# Nanobody design against a bacterial DUF4248 domain-containing protein

The target was a DUF4248 domain-containing protein from bacteria, and the sequence used may represent a single domain of it.

Target sequence: MPDEDFKIRSYGFQELAQLYLPHIQPRSASIRLRAWIDRSPELSQKLENLGLLKGCRILTPEMVREIVKVVGKP

The site combined helical residues (L19, Y20, W36, R39, R65 and V68 to V71) with loops at the N-terminus (P2 to D5), at P22 and H23, and at the C-terminus (G72 to P74). The binder was a 122-residue nanobody, numbered sequentially along its chain rather than by an antibody scheme.

Starting nanobody: QVQLVESGGGSAQPGGSLRLSCAVSGSISRIFTLGWFRQAPGKQRELVARIRSFDDSTNYADSVKGRFTISRDNGWNTVYLQSNSLKPEDSAVYYCNVFAERLGTDDEDDYWGQGTQVTVSS

The two are predicted to dock like this:
């Protein structure tokens, strides 16, 4: 089906944050996405287990899948 | 089974309004996102509006911002698209979409309605 929709793949952290919040500054979007993750202990733990460390800029497809299963698609 | 049924499509004059509804039913354990997409002849299907169950936050296509509003009922059984200030460029088949986990599985997937035609006279 030809469409323009969000795909589960690797993203830069800021890249993903901008998809959620396309109308604010990129750094602000990243801060907001980090805050969403930090406010969800279950998500934070799953991402840590998958290798997401403080300061990481790259999200693997599995990390992205876990984020969208909590926050929803951008 | 997950079933999405759109209604509220039809014809409108430029500047008019239509309210689209989508009834969501079936064996769903968790809804993550509800949305509306549209496809005009010869174009790719595009996102129109999305609402997230996490916090009711939304995203809109730039072409519809300020004119269209996505909303939902309290039970997440129905998603709406209030389409105001309609333009001929809004003519398309509109599809309801839900991104959800089915009851009894850990797998998430997208489910789609059949679509409803919106035609705005030129």
């Amino acid at each position: 089906m030809p469409d323009e929709d969000f795909k589960i793949r690797s993203y830069g952290f800021q890249e993903l944050a901008q998809l959620y919040l396309p109308h604010i500054q990129p750094r602000s979007a990243s801060i907001r996405l980090r805050a969403w993750i930090d406010r969800s202990p279950e998500l934070s733990q799953k991402l840590e287990n998958l290798g997401l460390l403080k300061g990481c800029r790259i999200l693997t497809p599995e990390m992205v899948r876990e984020i969208v299963k909590v926050v929803g698609k951008p | 089974q997950v079933q999405l049924v759109e209604s509220g499509g039809g014809s409108a004059q430029p500047g008019g309004s239509l309210r689209l509804s989508c009834a969501v039913s079936g064996s769903i354990s968790r809804i993550f996102t509800l949305g509306w997409f549209r496809q005009a002849p010869g174009k790719q299907r595009e996102l129109v509006a999305r609402i997230r169950s996490f916090d009711d936050s939304t995203n809109y296509a730039d072409s519809v911002k300020g004119r269209f509003t996505i909303s939902r009922d309290n039970g997440w059984n129905t998603v709406y698209l209030q389409s105001n200030s309609l333009k001929p460029e809004d003519s398309a088949v509109y599809y309801c979409n839900v991104f959800a986990e089915r009851l009894g599985t850990d797998d998430e997937d997208d489910y789609w309605g059949q679509g409803t035609q919106v035609t705005v006279s030129s």

In the starting model, CDR1 met the target's K69 and K73, CDR2 reached from W36 to the C-terminus, and CDR3 lay against R65, V68, K69 and K73. Framework residues touched the target's E4, D5 and H23. All structures and effects on binding described here were computed, and none was measured.

## Round 1: F54V

F54V sharply decreased predicted affinity. In the starting design, F54 of CDR2 rested against a hydrophobic patch formed by the target's W36, V70 and V71. With valine there, the nanobody could no longer be placed reliably. Valine is nonpolar but short, and probably could not span the patch as the ring had.

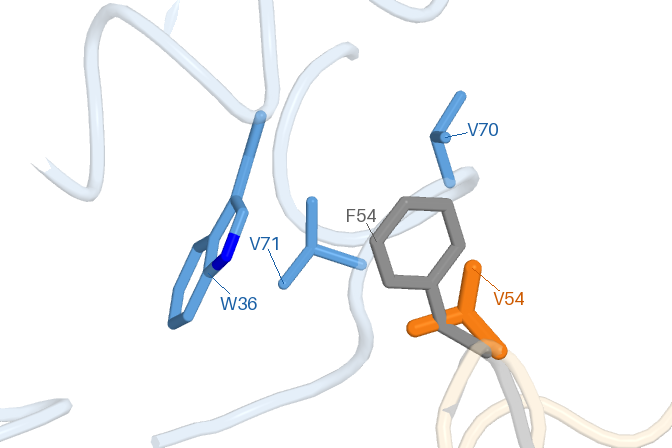
F54V laid onto the earlier pose near the target's W36, V70 and V71, with the old side chain gray, the new one orange and target residues blue. The close-ups each come from a single predicted structure, whose polar contacts are dashed; the description keeps to bonds found in a majority of the models.

## Round 2: F54M

Predicted affinity fell steeply with F54M, also made on the starting design. No dependable binding mode emerged, although methionine is long enough to reach toward the target's W36, V70 and V71. Together with the valine result, this suggested that the patch suited a broad, rigid aromatic face better than an aliphatic chain.

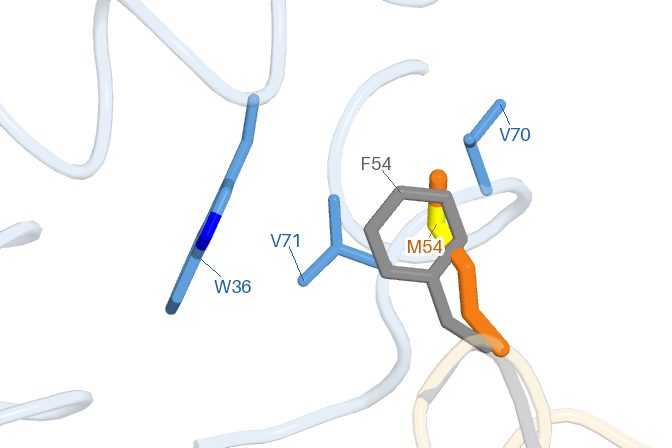
F54M overlaid on the earlier pose, beside the target's W36, V70 and V71.

## Round 3: R50I

R50I brought a large decrease in predicted affinity. R50 of CDR2 had formed a salt bridge with the target's D5, hydrogen-bonded to the backbone of P74 and lain along K73, despite their like charges. Isoleucine can make neither polar interaction, and the modelled complex became uncertain. The arginine's link to both ends of the target chain probably outweighed any repulsion from K73.

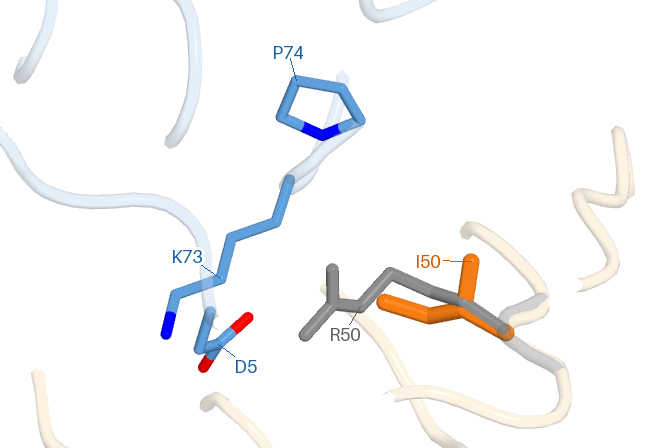
R50I placed on the earlier pose, with the target's D5, K73 and P74.

## Round 4: F32M and T33S

Together, F32M and T33S increased predicted affinity, and the double mutant became the running best. In CDR1, M32 packed against the target's K69 as F32 had, while S33 only grazed K73 and lacked the hydrogen bond that T33 had made to its backbone. Elsewhere, the nanobody's R45 gained a salt bridge to the target's D3, and its E108 lost packing against R65 but kept their salt bridge. The local contacts did not explain the gain, and neither mutation could be credited alone.

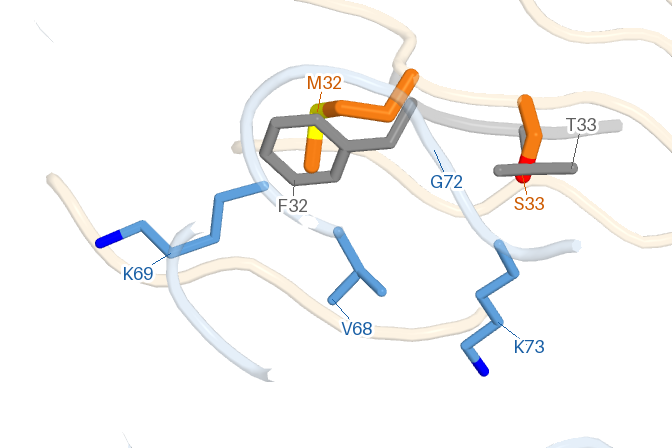
F32M and T33S beside the target's V68, K69, G72 and K73.

## Round 5: R50L and F99W

Combining R50L with F99W left predicted affinity far below that of the running best. The binding mode was no longer well defined. Leucine, like isoleucine, could not replace R50's bonds to the target's D5 and P74. In CDR3, tryptophan added bulk where F99 had fitted against the target's V68 and K73. Losing the arginine may have been enough, so the effect of tryptophan remained unknown.

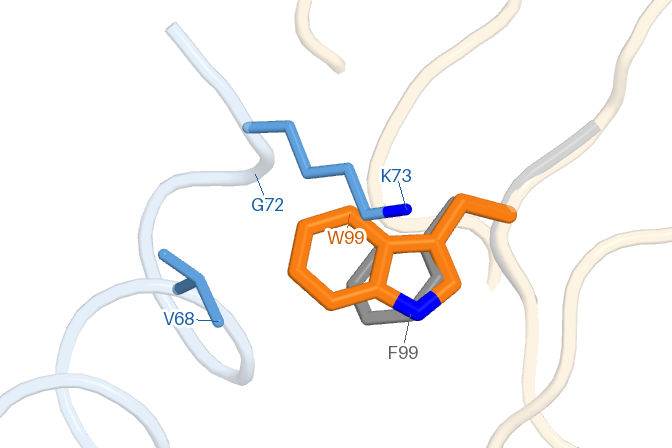
F99W superimposed on the earlier pose, near the target's V68, G72 and K73.

## Round 6: E108L and D109Y

A large decrease in predicted affinity followed E108L and D109Y. These removed two negative charges from CDR3 and left no trustworthy placement. E108 had formed a salt bridge with the target's R65 and packed against K69, whereas D109 had no consistent partner. Losing the charge pair on this basic surface was a plausible cause, but the tyrosine could also have disturbed the loop.

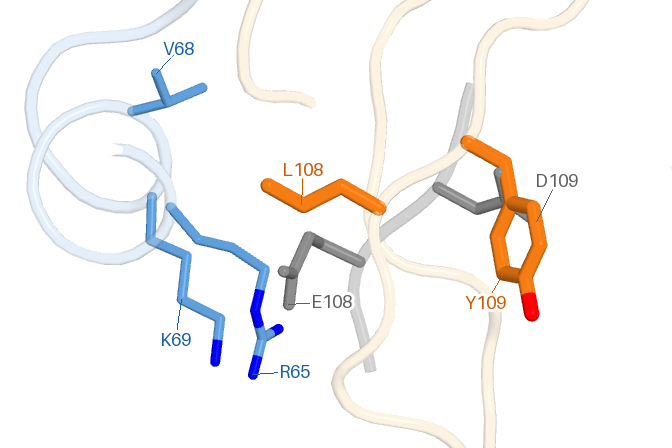
E108L and D109Y with the target's R65, V68 and K69.

## Round 7: F99M

F99M greatly decreased predicted affinity. The phenylalanine had lain against the target's V68 and K73, and with methionine the nanobody found no convincing position. A flat ring can cover both a valine and the hydrocarbon stem of a lysine, which a narrow, flexible chain probably did less well.

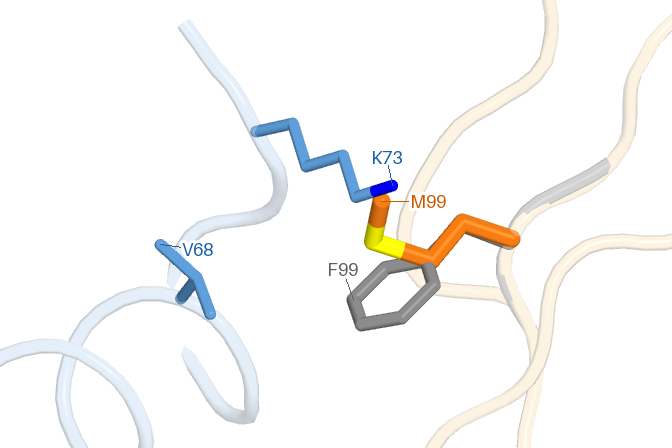
F99M set onto the earlier pose, next to the target's V68 and K73.

## Round 8: M32H

With M32H, predicted affinity dropped far below that of the running best. Methionine, and phenylalanine before it, had packed against the target's K69, but the histidine variant gave no reliable complex. The more polar imidazole may have been a poor partner for the lysine's nonpolar stem.

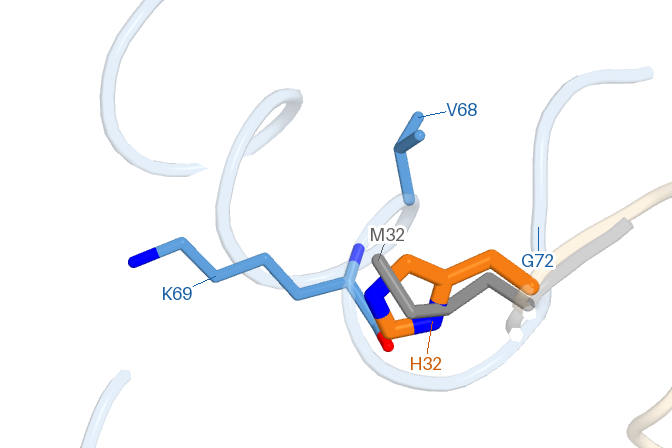
M32H near the target's V68, K69 and G72.

## Round 9: D55N

Predicted affinity increased with D55N, which was carried forward alongside M32 and S33. D55 of CDR2 had only brushed the target's W36. N55 made similarly faint contact with W36 and R39, and the nanobody's S57 now packed against W36. Replacing a carboxylate with a neutral amide may have let the loop settle closer to the tryptophan, though such light contacts left the explanation tentative.

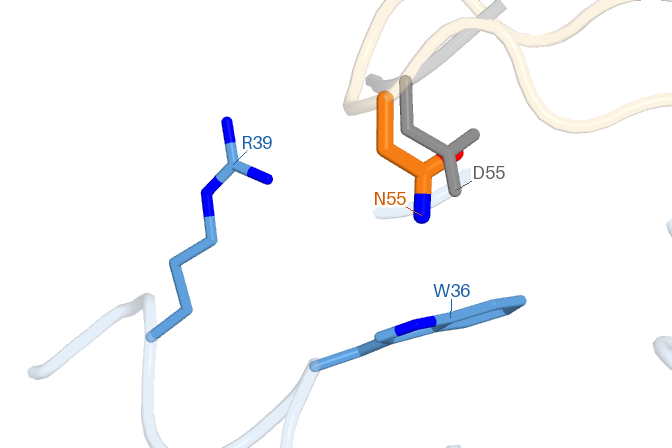
D55N beside the target's W36 and R39.

## Round 10: E108D

E108D decreased predicted affinity. The aspartate still packed against the target's K69, but the salt bridge to R65 disappeared. Since the charge was unchanged, the likely problem was reach, as aspartate is one methylene shorter than glutamate.

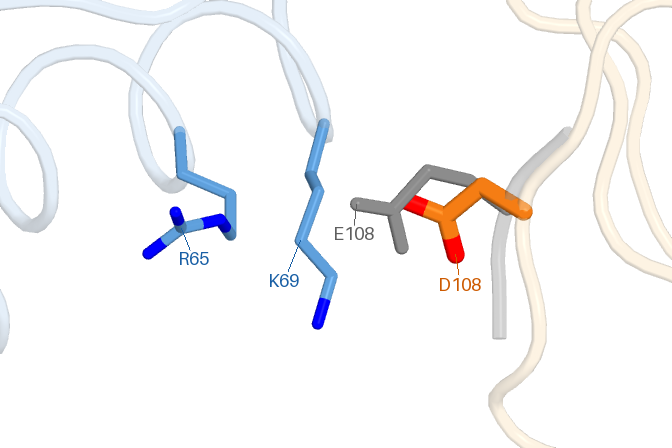
E108D with the target's R65 and K69.

## Round 11: S33D and N55D

The pair S33D and N55D caused a steep decrease in predicted affinity. S33 had lightly touched the target's K73, and N55 its W36 and R39, but the variant could not be positioned with any certainty. N55D merely restored the aspartate of the round 4 design, which had given a defined complex, so S33D was the likely cause. Despite the nearby lysine, a carboxylate may have been poorly suited to facing the backbone carbonyls of the target's tail.

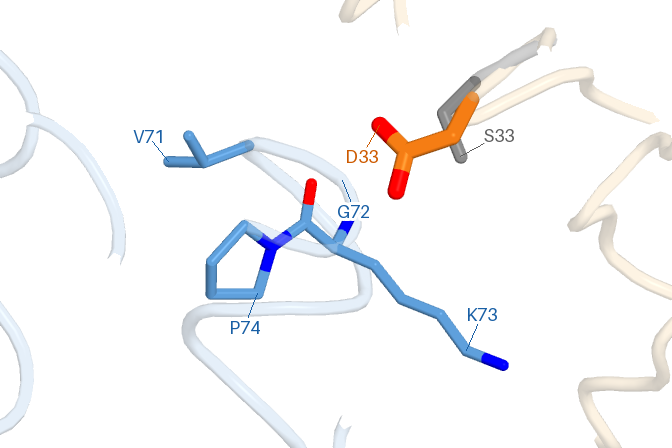
S33D mapped onto the earlier pose, near the target's V71, G72, K73 and P74.

## Round 12: S33N

S33N increased predicted affinity and gave a new running best, carrying M32, N33 and N55. Where serine had scarcely reached the target's K73, asparagine packed against G72 and K73 and hydrogen-bonded to the K73 backbone. Its neutral amide can donate hydrogen bonds, unlike the similarly sized carboxylate of aspartate. This closer fit apparently outweighed the loss of packing between the nanobody's R52 and the target's P74, and between its S57 and the target's W36.

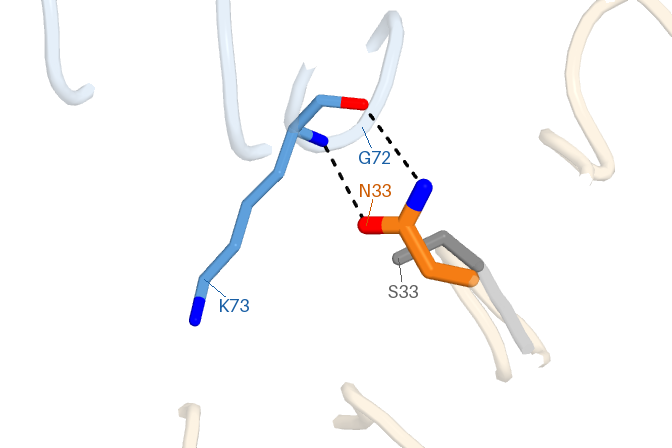
S33N beside the target's G72 and K73.

## Round 13: F54R

Predicted affinity decreased heavily with F54R. In the running best, F54 contacted the target's R39 as well as W36, V70 and V71, and its replacement left the binding mode unresolved. Arginine would have brought a positive charge to a largely hydrophobic patch bordered by another arginine. Like valine and methionine, it also lacked an aromatic ring.

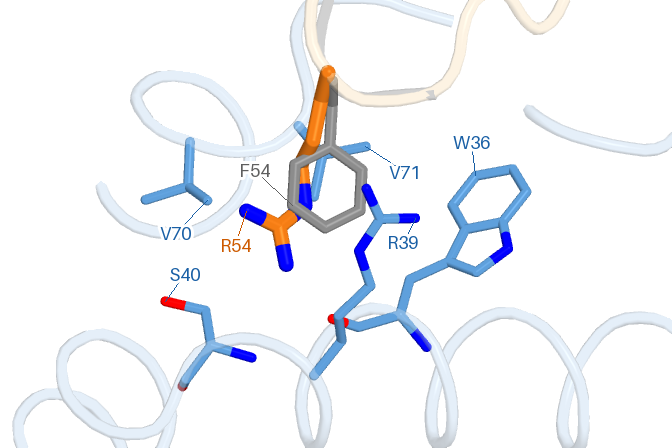
F54R laid onto the earlier pose, with the target's W36, R39, S40, V70 and V71.

## Round 14: M32Y

M32Y left predicted affinity essentially unchanged, and the running best kept its methionine. Tyrosine packed against the target's K69 in its place. The nanobody's W112 gained contact with the target's P2, while its R30 lost a hydrogen bond to the K69 backbone. Position 32 thus seemed to accept several large side chains with ample nonpolar surface.

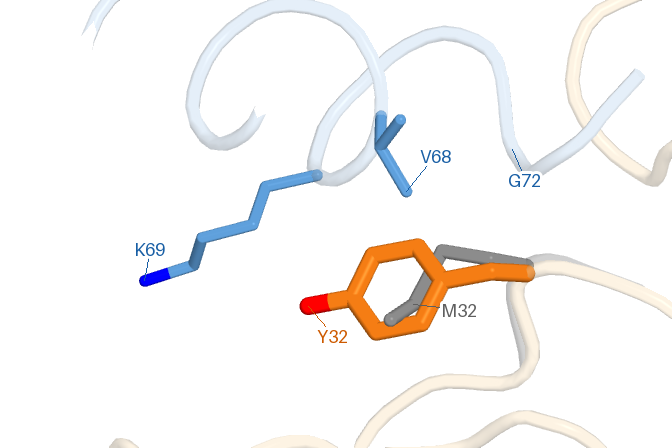
M32Y near the target's V68, K69 and G72.

## Round 15: M32Y and N33T

When M32Y was paired with N33T, predicted affinity decreased sharply. Y32 again packed against the target's K69, and the nanobody's R30 again lost its hydrogen bond. T33 bonded to the K73 backbone but lacked asparagine's packing against G72 and K73. Because M32Y alone had made little difference, the comparison pointed to N33T, at least alongside tyrosine, and suggested that the hydrogen bond was not enough by itself.

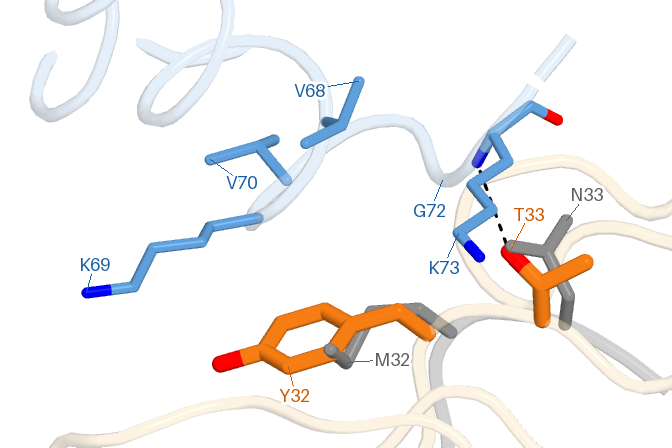
M32Y and N33T with the target's V68, K69, V70, G72 and K73.

## Round 16: N33Q

N33Q produced a large decrease in predicted affinity. Glutamine kept both the packing against the target's G72 and K73 and the backbone hydrogen bond. The target's P74 lost contact with the nanobody's N59 and gained it with R52. The extra methylene may have shifted the fit, but these small differences did not explain so large a drop.

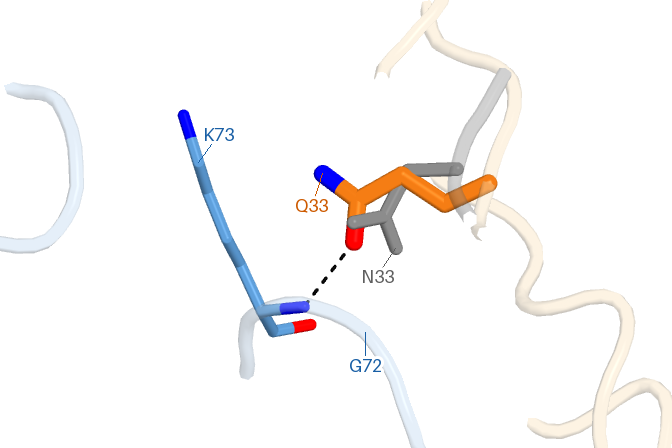
N33Q beside the target's G72 and K73.

## The resulting design

The best design overall came from round 12 and differed from the start by F32M, T33N and D55N. Its predicted affinity was far higher, and its interface was modelled with confidence.

Final nanobody: QVQLVESGGGSAQPGGSLRLSCAVSGSISRIMNLGWFRQAPGKQRELVARIRSFNDSTNYADSVKGRFTISRDNGWNTVYLQSNSLKPEDSAVYYCNVFAERLGTDDEDDYWGQGTQVTVSS

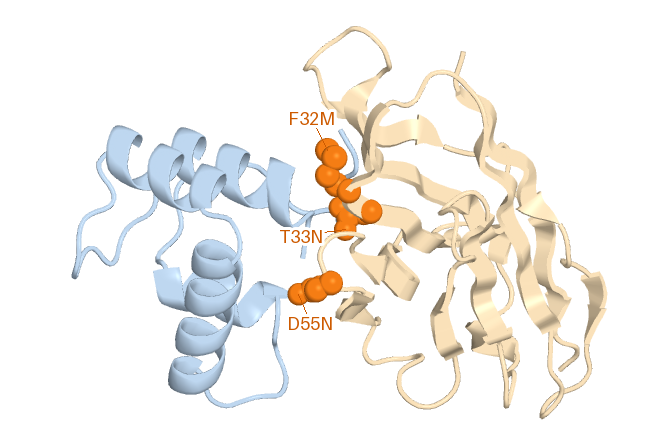
The whole final complex, with the target pale blue, the nanobody pale orange and side chains that differ from the start as orange spheres.

## What the target wants from a binder

The predictions favored a close fit around the target's C-terminal tail. Asparagine did best at nanobody position 33, combining packing against G72 and K73 with a backbone hydrogen bond. R50 linked the target's D5 and P74. The nanobody's R52 and D110 also engaged K73, though neither was varied.

On the helices, the predictions favored phenylalanine at position 54 against the target's W36, V70 and V71, and at position 99 against V68 and K73. Position 32 took methionine or tyrosine against K69, position 108 needed glutamate's reach to R65, and position 55 did better with a neutral amide than an acid.

The changes to avoid, by the same predictions, were non-aromatic replacements for either phenylalanine, aliphatic residues at 50, histidine at 32, a shorter acid at 108, and exchanging N33 for aspartate, threonine or glutamine.